# Substitutions in an antibody Fv against a Marinomonas Fis family regulator

The target was a Fis family transcriptional regulator from Marinomonas, or possibly one domain of it: MVESSREVTLPACSSLLCIFMKKSDKKIDNALRSALTNVCEAALGKVDGFVWLTHVVNYNAFPNSLKIICVFETDEALANAIGAKQDDFFYLLINRELSAVNIQLNKLRQQVGFDTEEACERSHGGKWNERLAKLQPSMKLH

The starting Fv, with each chain numbered sequentially, was: VH: EVKLQESGPSLVKPSQTLSLTCSVTGDSITSGRWSWIRQFPGNRLEYMGFVSYDGSTYYNPSLKSRISITRDTSKNQYYLDLNSVTTEDTAVYYCANGRLGYWGQGTTVTVSS VL: DIELTQSPATLSVTPGNSVSISCRASQSLLDIYGRQILFWYQQKSHESPRLLIKYAKILASGIPSRFSGSGSGTDFTLSINSVETEDLAVYFCQQREEDGITFGGGTKLEIK

Predicted structure:
Amino acid sequence: MVESSREVTLPACSSLLCIFMKKSDKKIDNALRSALTNVCEAALGKVDGFVWLTHVVNYNAFPNSLKIICVFETDEALANAIGAKQDDFFYLLINRELSAVNIQLNKLRQQVGFDTEEACERSHGGKWNERLAKLQPSMKLH
Amino acid sequence: EVKLQESGPSLVKPSQTLSLTCSVTGDSITSGRWSWIRQFPGNRLEYMGFVSYDGSTYYNPSLKSRISITRDTSKNQYYLDLNSVTTEDTAVYYCANGRLGYWGQGTTVTVSS
Amino acid sequence: DIELTQSPATLSVTPGNSVSISCRASQSLLDIYGRQILFWYQQKSHESPRLLIKYAKILASGIPSRFSGSGSGTDFTLSINSVETEDLAVYFCQQREEDGITFGGGTKLEIK
Repeated sequence: MVESSREVTLPACSSLLCIFMKKSDKKIDNALRSALTNVCEAALGKVDGFVWLTHVVNYNAFPNSLKIICVFETDEALANAIGAKQDDFFYLLINRELSAVNIQLNKLRQQVGFDTEEACERSHGGKWNERLAKLQPSMKLH
Repeated sequence: EVKLQESGPSLVKPSQTLSLTCSVTGDSITSGRWSWIRQFPGNRLEYMGFVSYDGSTYYNPSLKSRISITRDTSKNQYYLDLNSVTTEDTAVYYCANGRLGYWGQGTTVTVSS
Repeated sequence: DIELTQSPATLSVTPGNSVSISCRASQSLLDIYGRQILFWYQQKSHESPRLLIKYAKILASGIPSRFSGSGSGTDFTLSINSVETEDLAVYFCQQREEDGITFGGGTKLEIK
């Protein structure tokens, strides 16, 4: 059971929720998702232990509200990656891909975080919705 | 290293409750989720459910209301109760951690008159 | 519920040859940004299942490199290059989406 059964697609824009977004926010959302897809695909082939990434965002406070979370499978894999300075790889790649779609983050290193499936399992039973909600306490769903 | 071990009866009569215990060492059941899985004759695996670090549970809908998973954090054990068993509940029963990386050895339970 | 259909049900192979086992999901397993909640397990006779492949493509710790996973969305493949006699086992795919955990029906690999 791990992280899967009760874990709906985390911070995903459902088609219904996307219909209610402002047109300008929808355009930014599409660009952001395209850029982060490129980041994920590049990192999966290069960084051992990296398994996926996600983001949380409140478009009323964009771009400062954007948090990008790079998820590793285990605490050990993340520690090894940090020890090999592979967090710098993520910072550079994220900045490059976001810049390519005209998104600039004012505090990139504060807006990019790292987490593990192991830690989420330990503290939240694999429920990423609950874990990620703490990263955006001002984020509201209407 | 996390280790899990199932214990309980190997023979249960139809209509009775199957009750199993999983003893966990190397990790606390107040951390993460703790699963029950069974394997029928012919190899088919069925995920039965879990109890989580906070005591909440998930149950496979196919088991309807027959299943109950509980825990005793002071003993670091969690339990499976499956009510109103039939011969179709004959299986090998496994406990496993939430990420299914550590499994017990399994215990065979036969439901027969 | 997401159903997983494995094929073939049984597979016989001469040692040294390569095999592929298919797993098809009734719905896409692709989560945000490439996360695919598809796992492969190996179960040898009289043993509990052992994790082989994580997130469709990532080799679990201690698993020989002759094993690999591929596929995306609904169609996934476990490949074993140069099968060895110790690979005699039943192989299962498993998904962990929001509607619960389900396993494929299993593929029995026999060694000729």

All structures and outcomes here were computed predictions, not laboratory measurements.

## 1. Heavy G32D

Heavy G32, in CDR-H1, made backbone-to-backbone hydrogen bonds with target E121 and R122. Relative to the starting design, G32D made the predicted interaction far weaker. The variant could not be placed reliably on the target. Aspartate may have crowded this close backbone approach or been repelled by target E121.

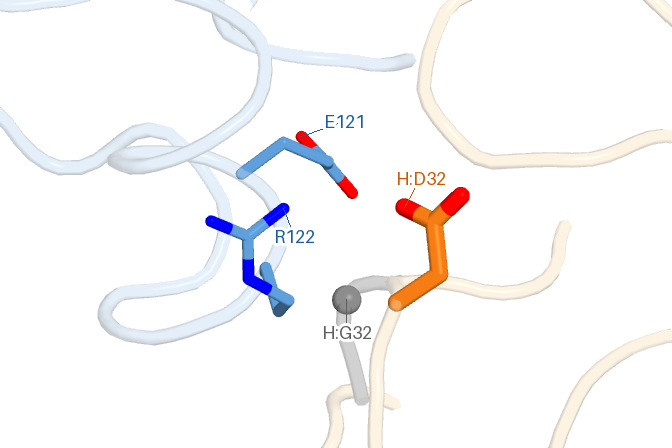
Heavy G32D overlaid on the earlier pose, with the old residue gray, the new one orange, and target E121 and R122 blue. In every panel, a dashed line is a polar contact in that particular model; only those that persist from model to model count as bonds in the text.

## 2. Light I58F

Light I58, in CDR-L2, rested against target V51. The I58F variant's predicted affinity stayed about level with the working design's, so isoleucine remained. The pose shifted, but phenylalanine still contacted only V51, suggesting that extra bulk offered little.

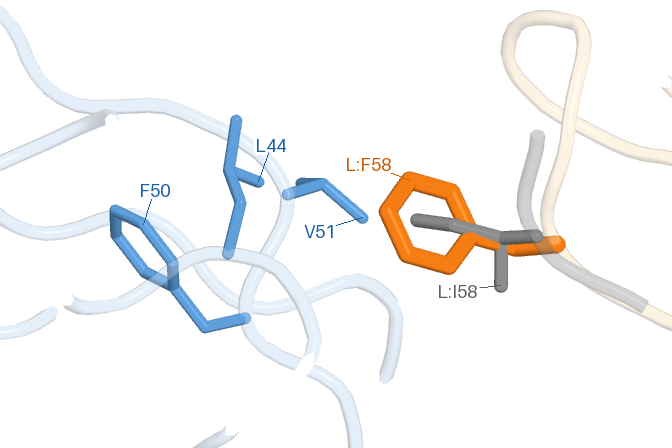
Light I58F with target L44, F50 and V51.

## 3. Light R35V

Light R35, in CDR-L1, lay against target W52. Substituting valine reduced modelled target engagement. Valine still touched W52, as did light Y55 in the shifted pose, so the cost may have come from losing a long, positively charged side chain.

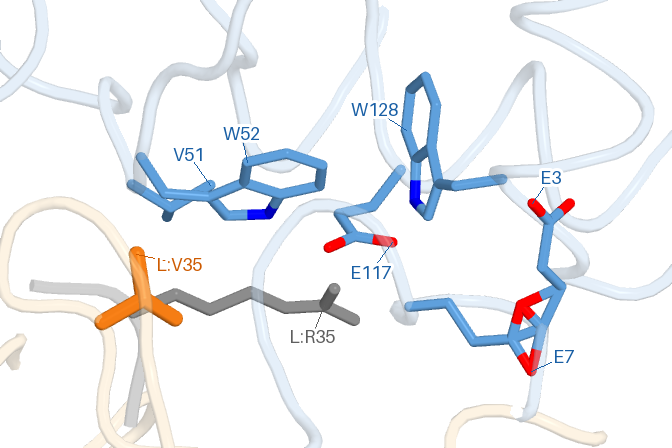
Light R35V with target V51, W52 and E117.

## 4. Light R35K

The same arginine, beside target W52, next became lysine. Binding was expected to be stronger than the working design's, and R35K was carried forward. Lysine kept the W52 contact while the pose shifted: light I32 also reached W52, and heavy R99 gained a salt bridge to target E117. A slimmer positive side chain may have let both chains settle more favorably.

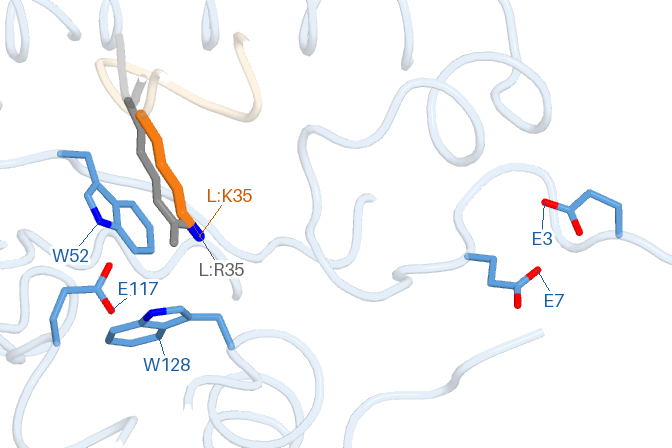
Light R35K with target W52, E117 and W128.

## 5. Heavy Y53F

Heavy Y53, in CDR-H2, covered target S123, H124 and G125 and hydrogen-bonded to the S123 backbone. For Y53F, computed binding was roughly at parity with the working design, and tyrosine stayed. Phenylalanine lost the hydrogen bond but preserved the packing, suggesting that the hydroxyl was dispensable.

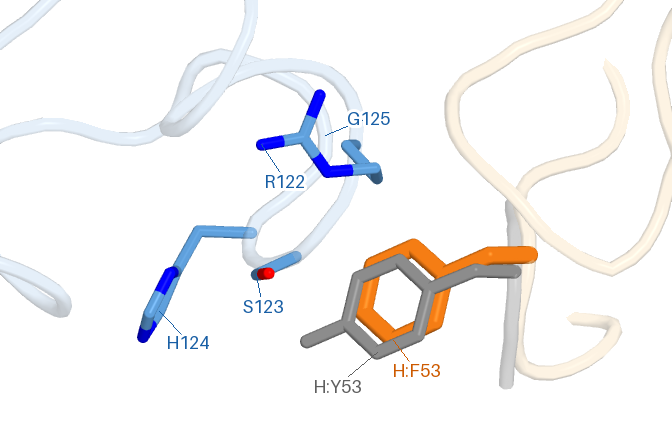
Heavy Y53F with target S123, H124 and G125.

## 6. Heavy G32W

Tryptophan replaced the glycine whose backbone paired with target E121 and R122. Relative to the working design, this weakened the predicted interaction. It packed against target E118, E121 and R122 but retained only the R122 hydrogen bond. Together with G32D, this suggested that the loop depended on glycine's small size or backbone freedom.

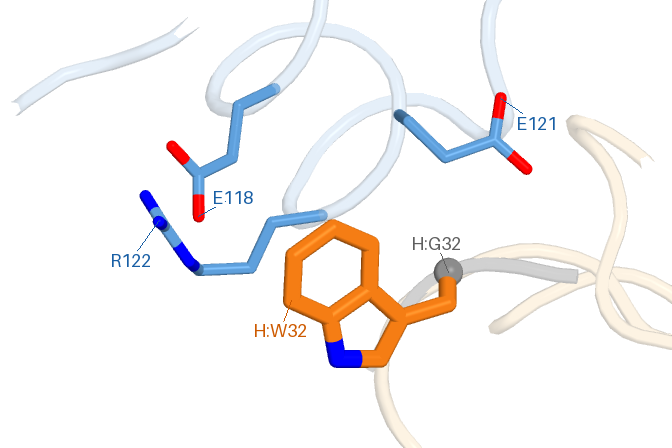
Heavy G32W with target E118, E121 and R122.

## 7. Light Y33Q

Light Y33, in CDR-L1, nestled between a target helix (R33, L36, T37, C40) and strand (L53, T54, H55), hydrogen-bonding to H55 and the L53 backbone. The Y33Q variant's predicted affinity fell below the working design's. In a shifted pose, glutamine touched target W52 and hydrogen-bonded with T54 and N129, while light I32 and heavy R33 lost packing. A flexible polar side chain probably could not fill the ring's place.

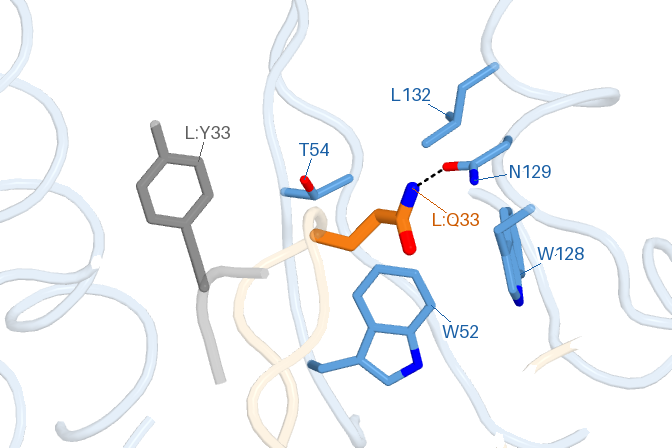
Light Y33Q, with the earlier binder overlaid on the new pose, near target W52, T54 and N129.

## 8. Heavy Y53S

Serine replaced the tyrosine lying across target S123, H124 and G125. Modelled engagement was reduced relative to the working design. Serine made no lasting contact, and heavy G32 lost its hydrogen bond to target R122. Since phenylalanine had been tolerated, the ring appeared to matter, perhaps also by steadying the neighboring loop.

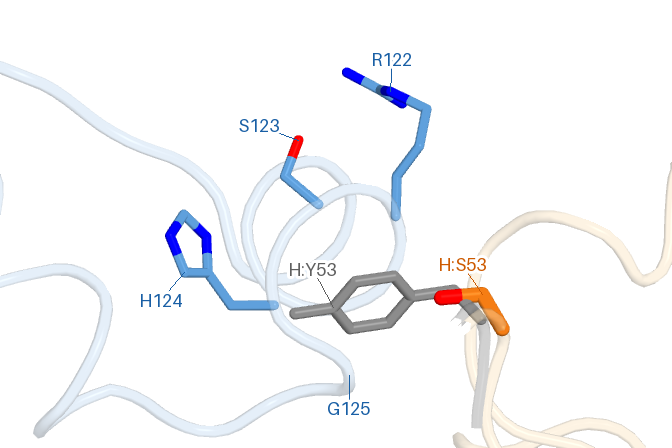
Heavy Y53S with target R122 through G125.

## 9. Light Y33V and D99S

Light Y33 bridged the target's helix and strand, whereas light D99, in CDR-L3, only grazed target K127. With Y33V and D99S together, binding was expected to be far weaker than the working design's. The pose shifted, valine reached only target L36, T37 and L53, and serine held no contact. Losing the ring was a plausible cause, given Y33Q, but the two substitutions' effects could not be separated.

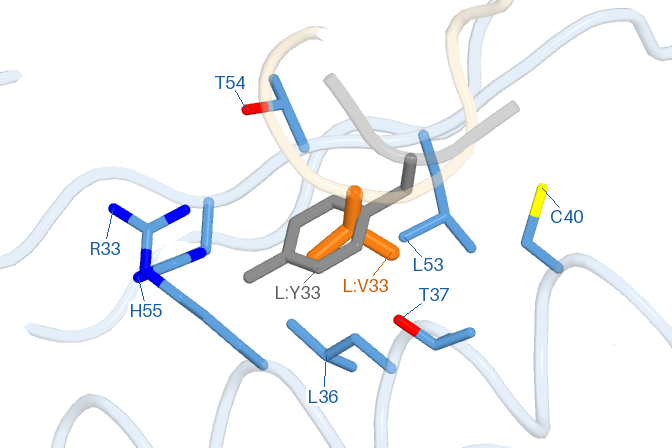
Light Y33V with target L36, T37, C40, L53 and H55.

## 10. Light I32L

Light I32, in CDR-L1, touched target W52 and T54. Computed binding for I32L roughly matched the working design, which stayed unchanged. Leucine retained only the W52 contact, so a similarly sized hydrophobic side chain apparently served about as well.

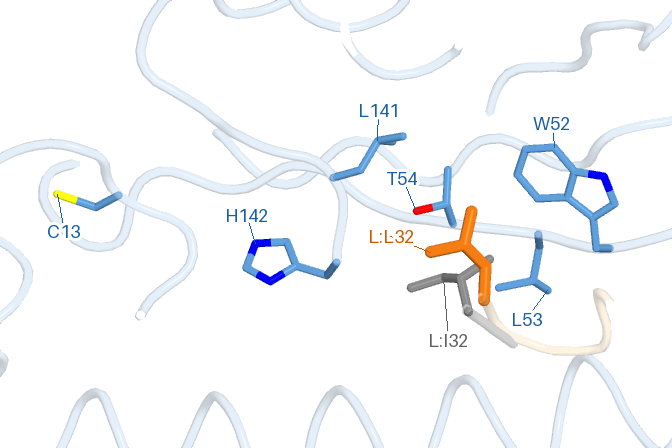
Light I32L with target W52, L53 and T54.

## 11. Light G34T

Light G34, also in CDR-L1, brushed target C40, L44, V51 and W52. G34T left the predicted interaction neither clearly stronger nor weaker and was not adopted. Threonine packed against C40, but light Y33 lost its backbone hydrogen bond to target L53. The two effects may have cancelled.

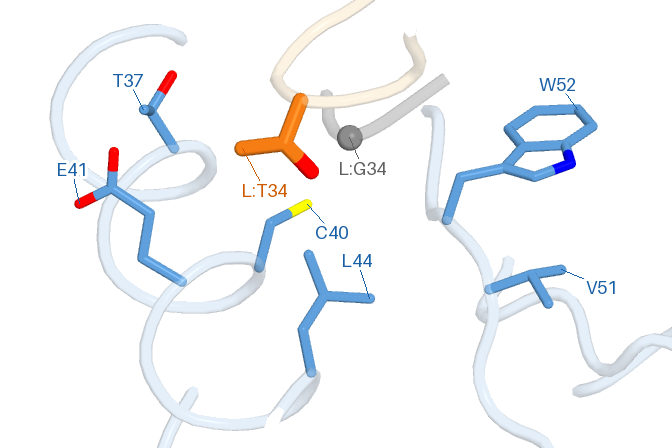
Light G34T with target C40, L44, V51 and W52.

## 12. Light D31I and I32Y

In CDR-L1, light D31 had no consistent partner, while light I32 met target W52 and T54. With D31I and I32Y, predicted affinity rose above the working design's, and both were kept. Tyrosine held both contacts and added target L132, while the new isoleucine just skimmed target T9. The larger ring may have buried more nonpolar surface, although removing aspartate could also have helped, and neither substitution was tried alone.

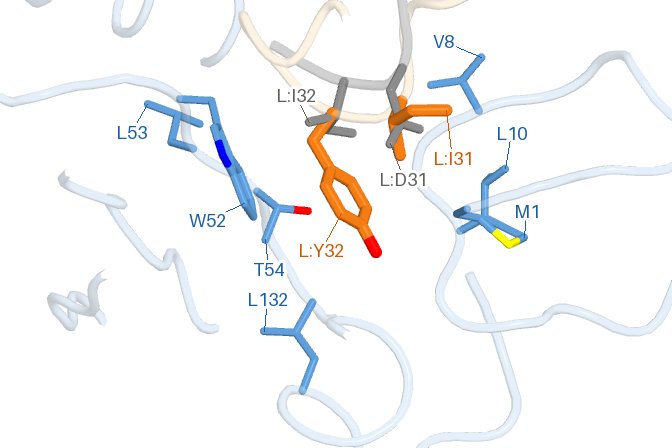
Light D31I and I32Y with target V8, L10, W52, T54 and L132.

## 13. Light Y55V

Light Y55, in CDR-L2, contacted target V51, W52 and E117, with a hydrogen bond to E117. Modelled engagement with valine was comparable to the working design's, and tyrosine was retained. Valine touched only V51, implying that the ring's other contacts added little net benefit.

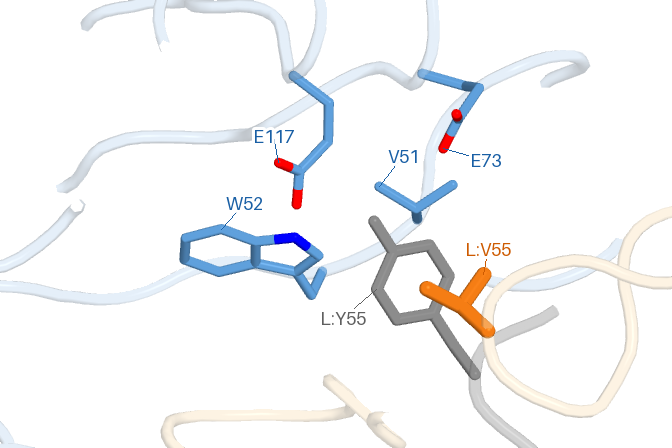
Light Y55V with target V51, W52, E73 and E117.

## 14. Heavy R99H and light K35F

Heavy R99, in CDR-H3, formed salt bridges with target E73 and E117 and touched E121, while light K35 leaned on target W52. With R99H and K35F, binding was expected to be far weaker than the working design's. No dependable binding arrangement emerged. Removing two positive charges near an acidic surface was a likely reason, but neither substitution could be blamed individually.

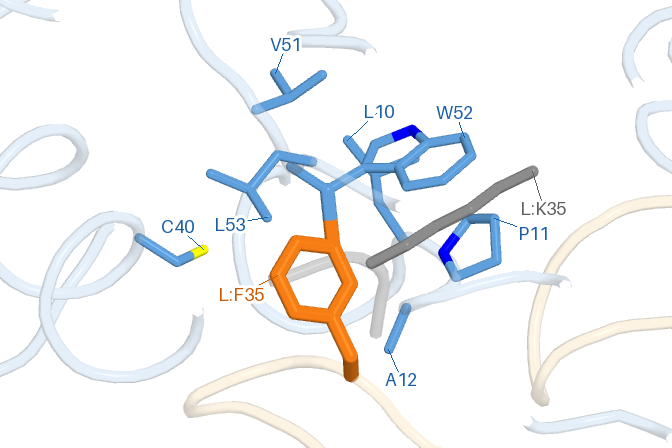
Light K35F with target C40, V51, W52 and L53.

## 15. Light E97R

Light E97, in CDR-L3, made no persistent contact with the target. For E97R, computed binding showed a gain over the working design, and the substitution was kept. Arginine found no stable partner either. Elsewhere, heavy R99 gained a salt bridge to target E118 and light Y55 reached target E73, while light E98 let go of target K127 and W128. These contacts did not clearly explain the gain, though the charge reversal may have suited the acidic site from a distance.

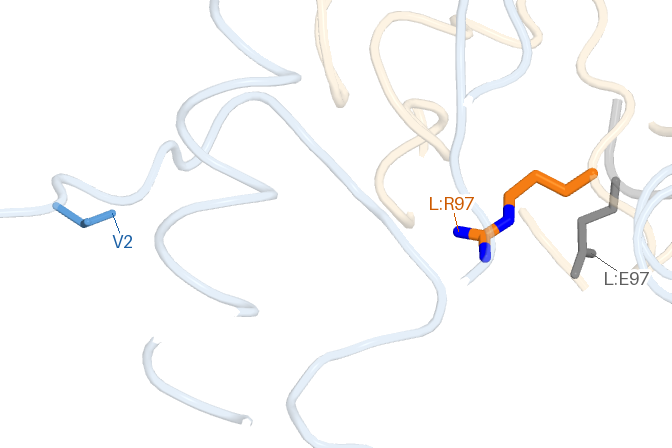
Light E97R with target V2.

## The final design and what the target favored

The best design carried light D31I, I32Y, R35K and E97R. It had a confidently modelled interface and was predicted to bind far better than the start.

Its sequence was: VH: EVKLQESGPSLVKPSQTLSLTCSVTGDSITSGRWSWIRQFPGNRLEYMGFVSYDGSTYYNPSLKSRISITRDTSKNQYYLDLNSVTTEDTAVYYCANGRLGYWGQGTTVTVSS VL: DIELTQSPATLSVTPGNSVSISCRASQSLLIYYGKQILFWYQQKSHESPRLLIKYAKILASGIPSRFSGSGSGTDFTLSINSVETEDLAVYFCQQRREDGITFGGGTKLEIK

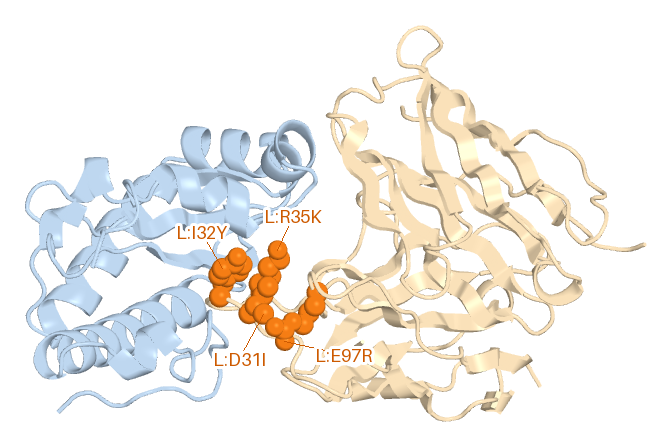
The final complex, with the target pale blue, the binder pale orange and the substituted side chains as orange spheres.

On the light chain, the predictions favored tyrosine at position 33, spanning the target's helix and strand, and lysine at 35, which lay against target W52 and, in the final model, formed a salt bridge with E117. Light I31 and Y32 were favored as a pair, with the ring ending up against target W52, T54, W128 and L132.

On the heavy chain, they favored glycine at 32 for close backbone pairing and an aromatic ring at 53 over target S123 to G125. Positive charge appeared to suit the target's glutamates: heavy R99 paired with E73 and E118, heavy R33 with E121, and light K54 with E73, although the last two binder residues were never varied. Arginine was also favored over glutamate at light 97.

The single substitutions tried at light 32, 34, 55 and 58 made little predicted difference. The predictions argued against adding a bulky or acidic side chain at heavy 32, removing the rings at light 33 and heavy 53, or stripping positive charge from beside the acidic patch.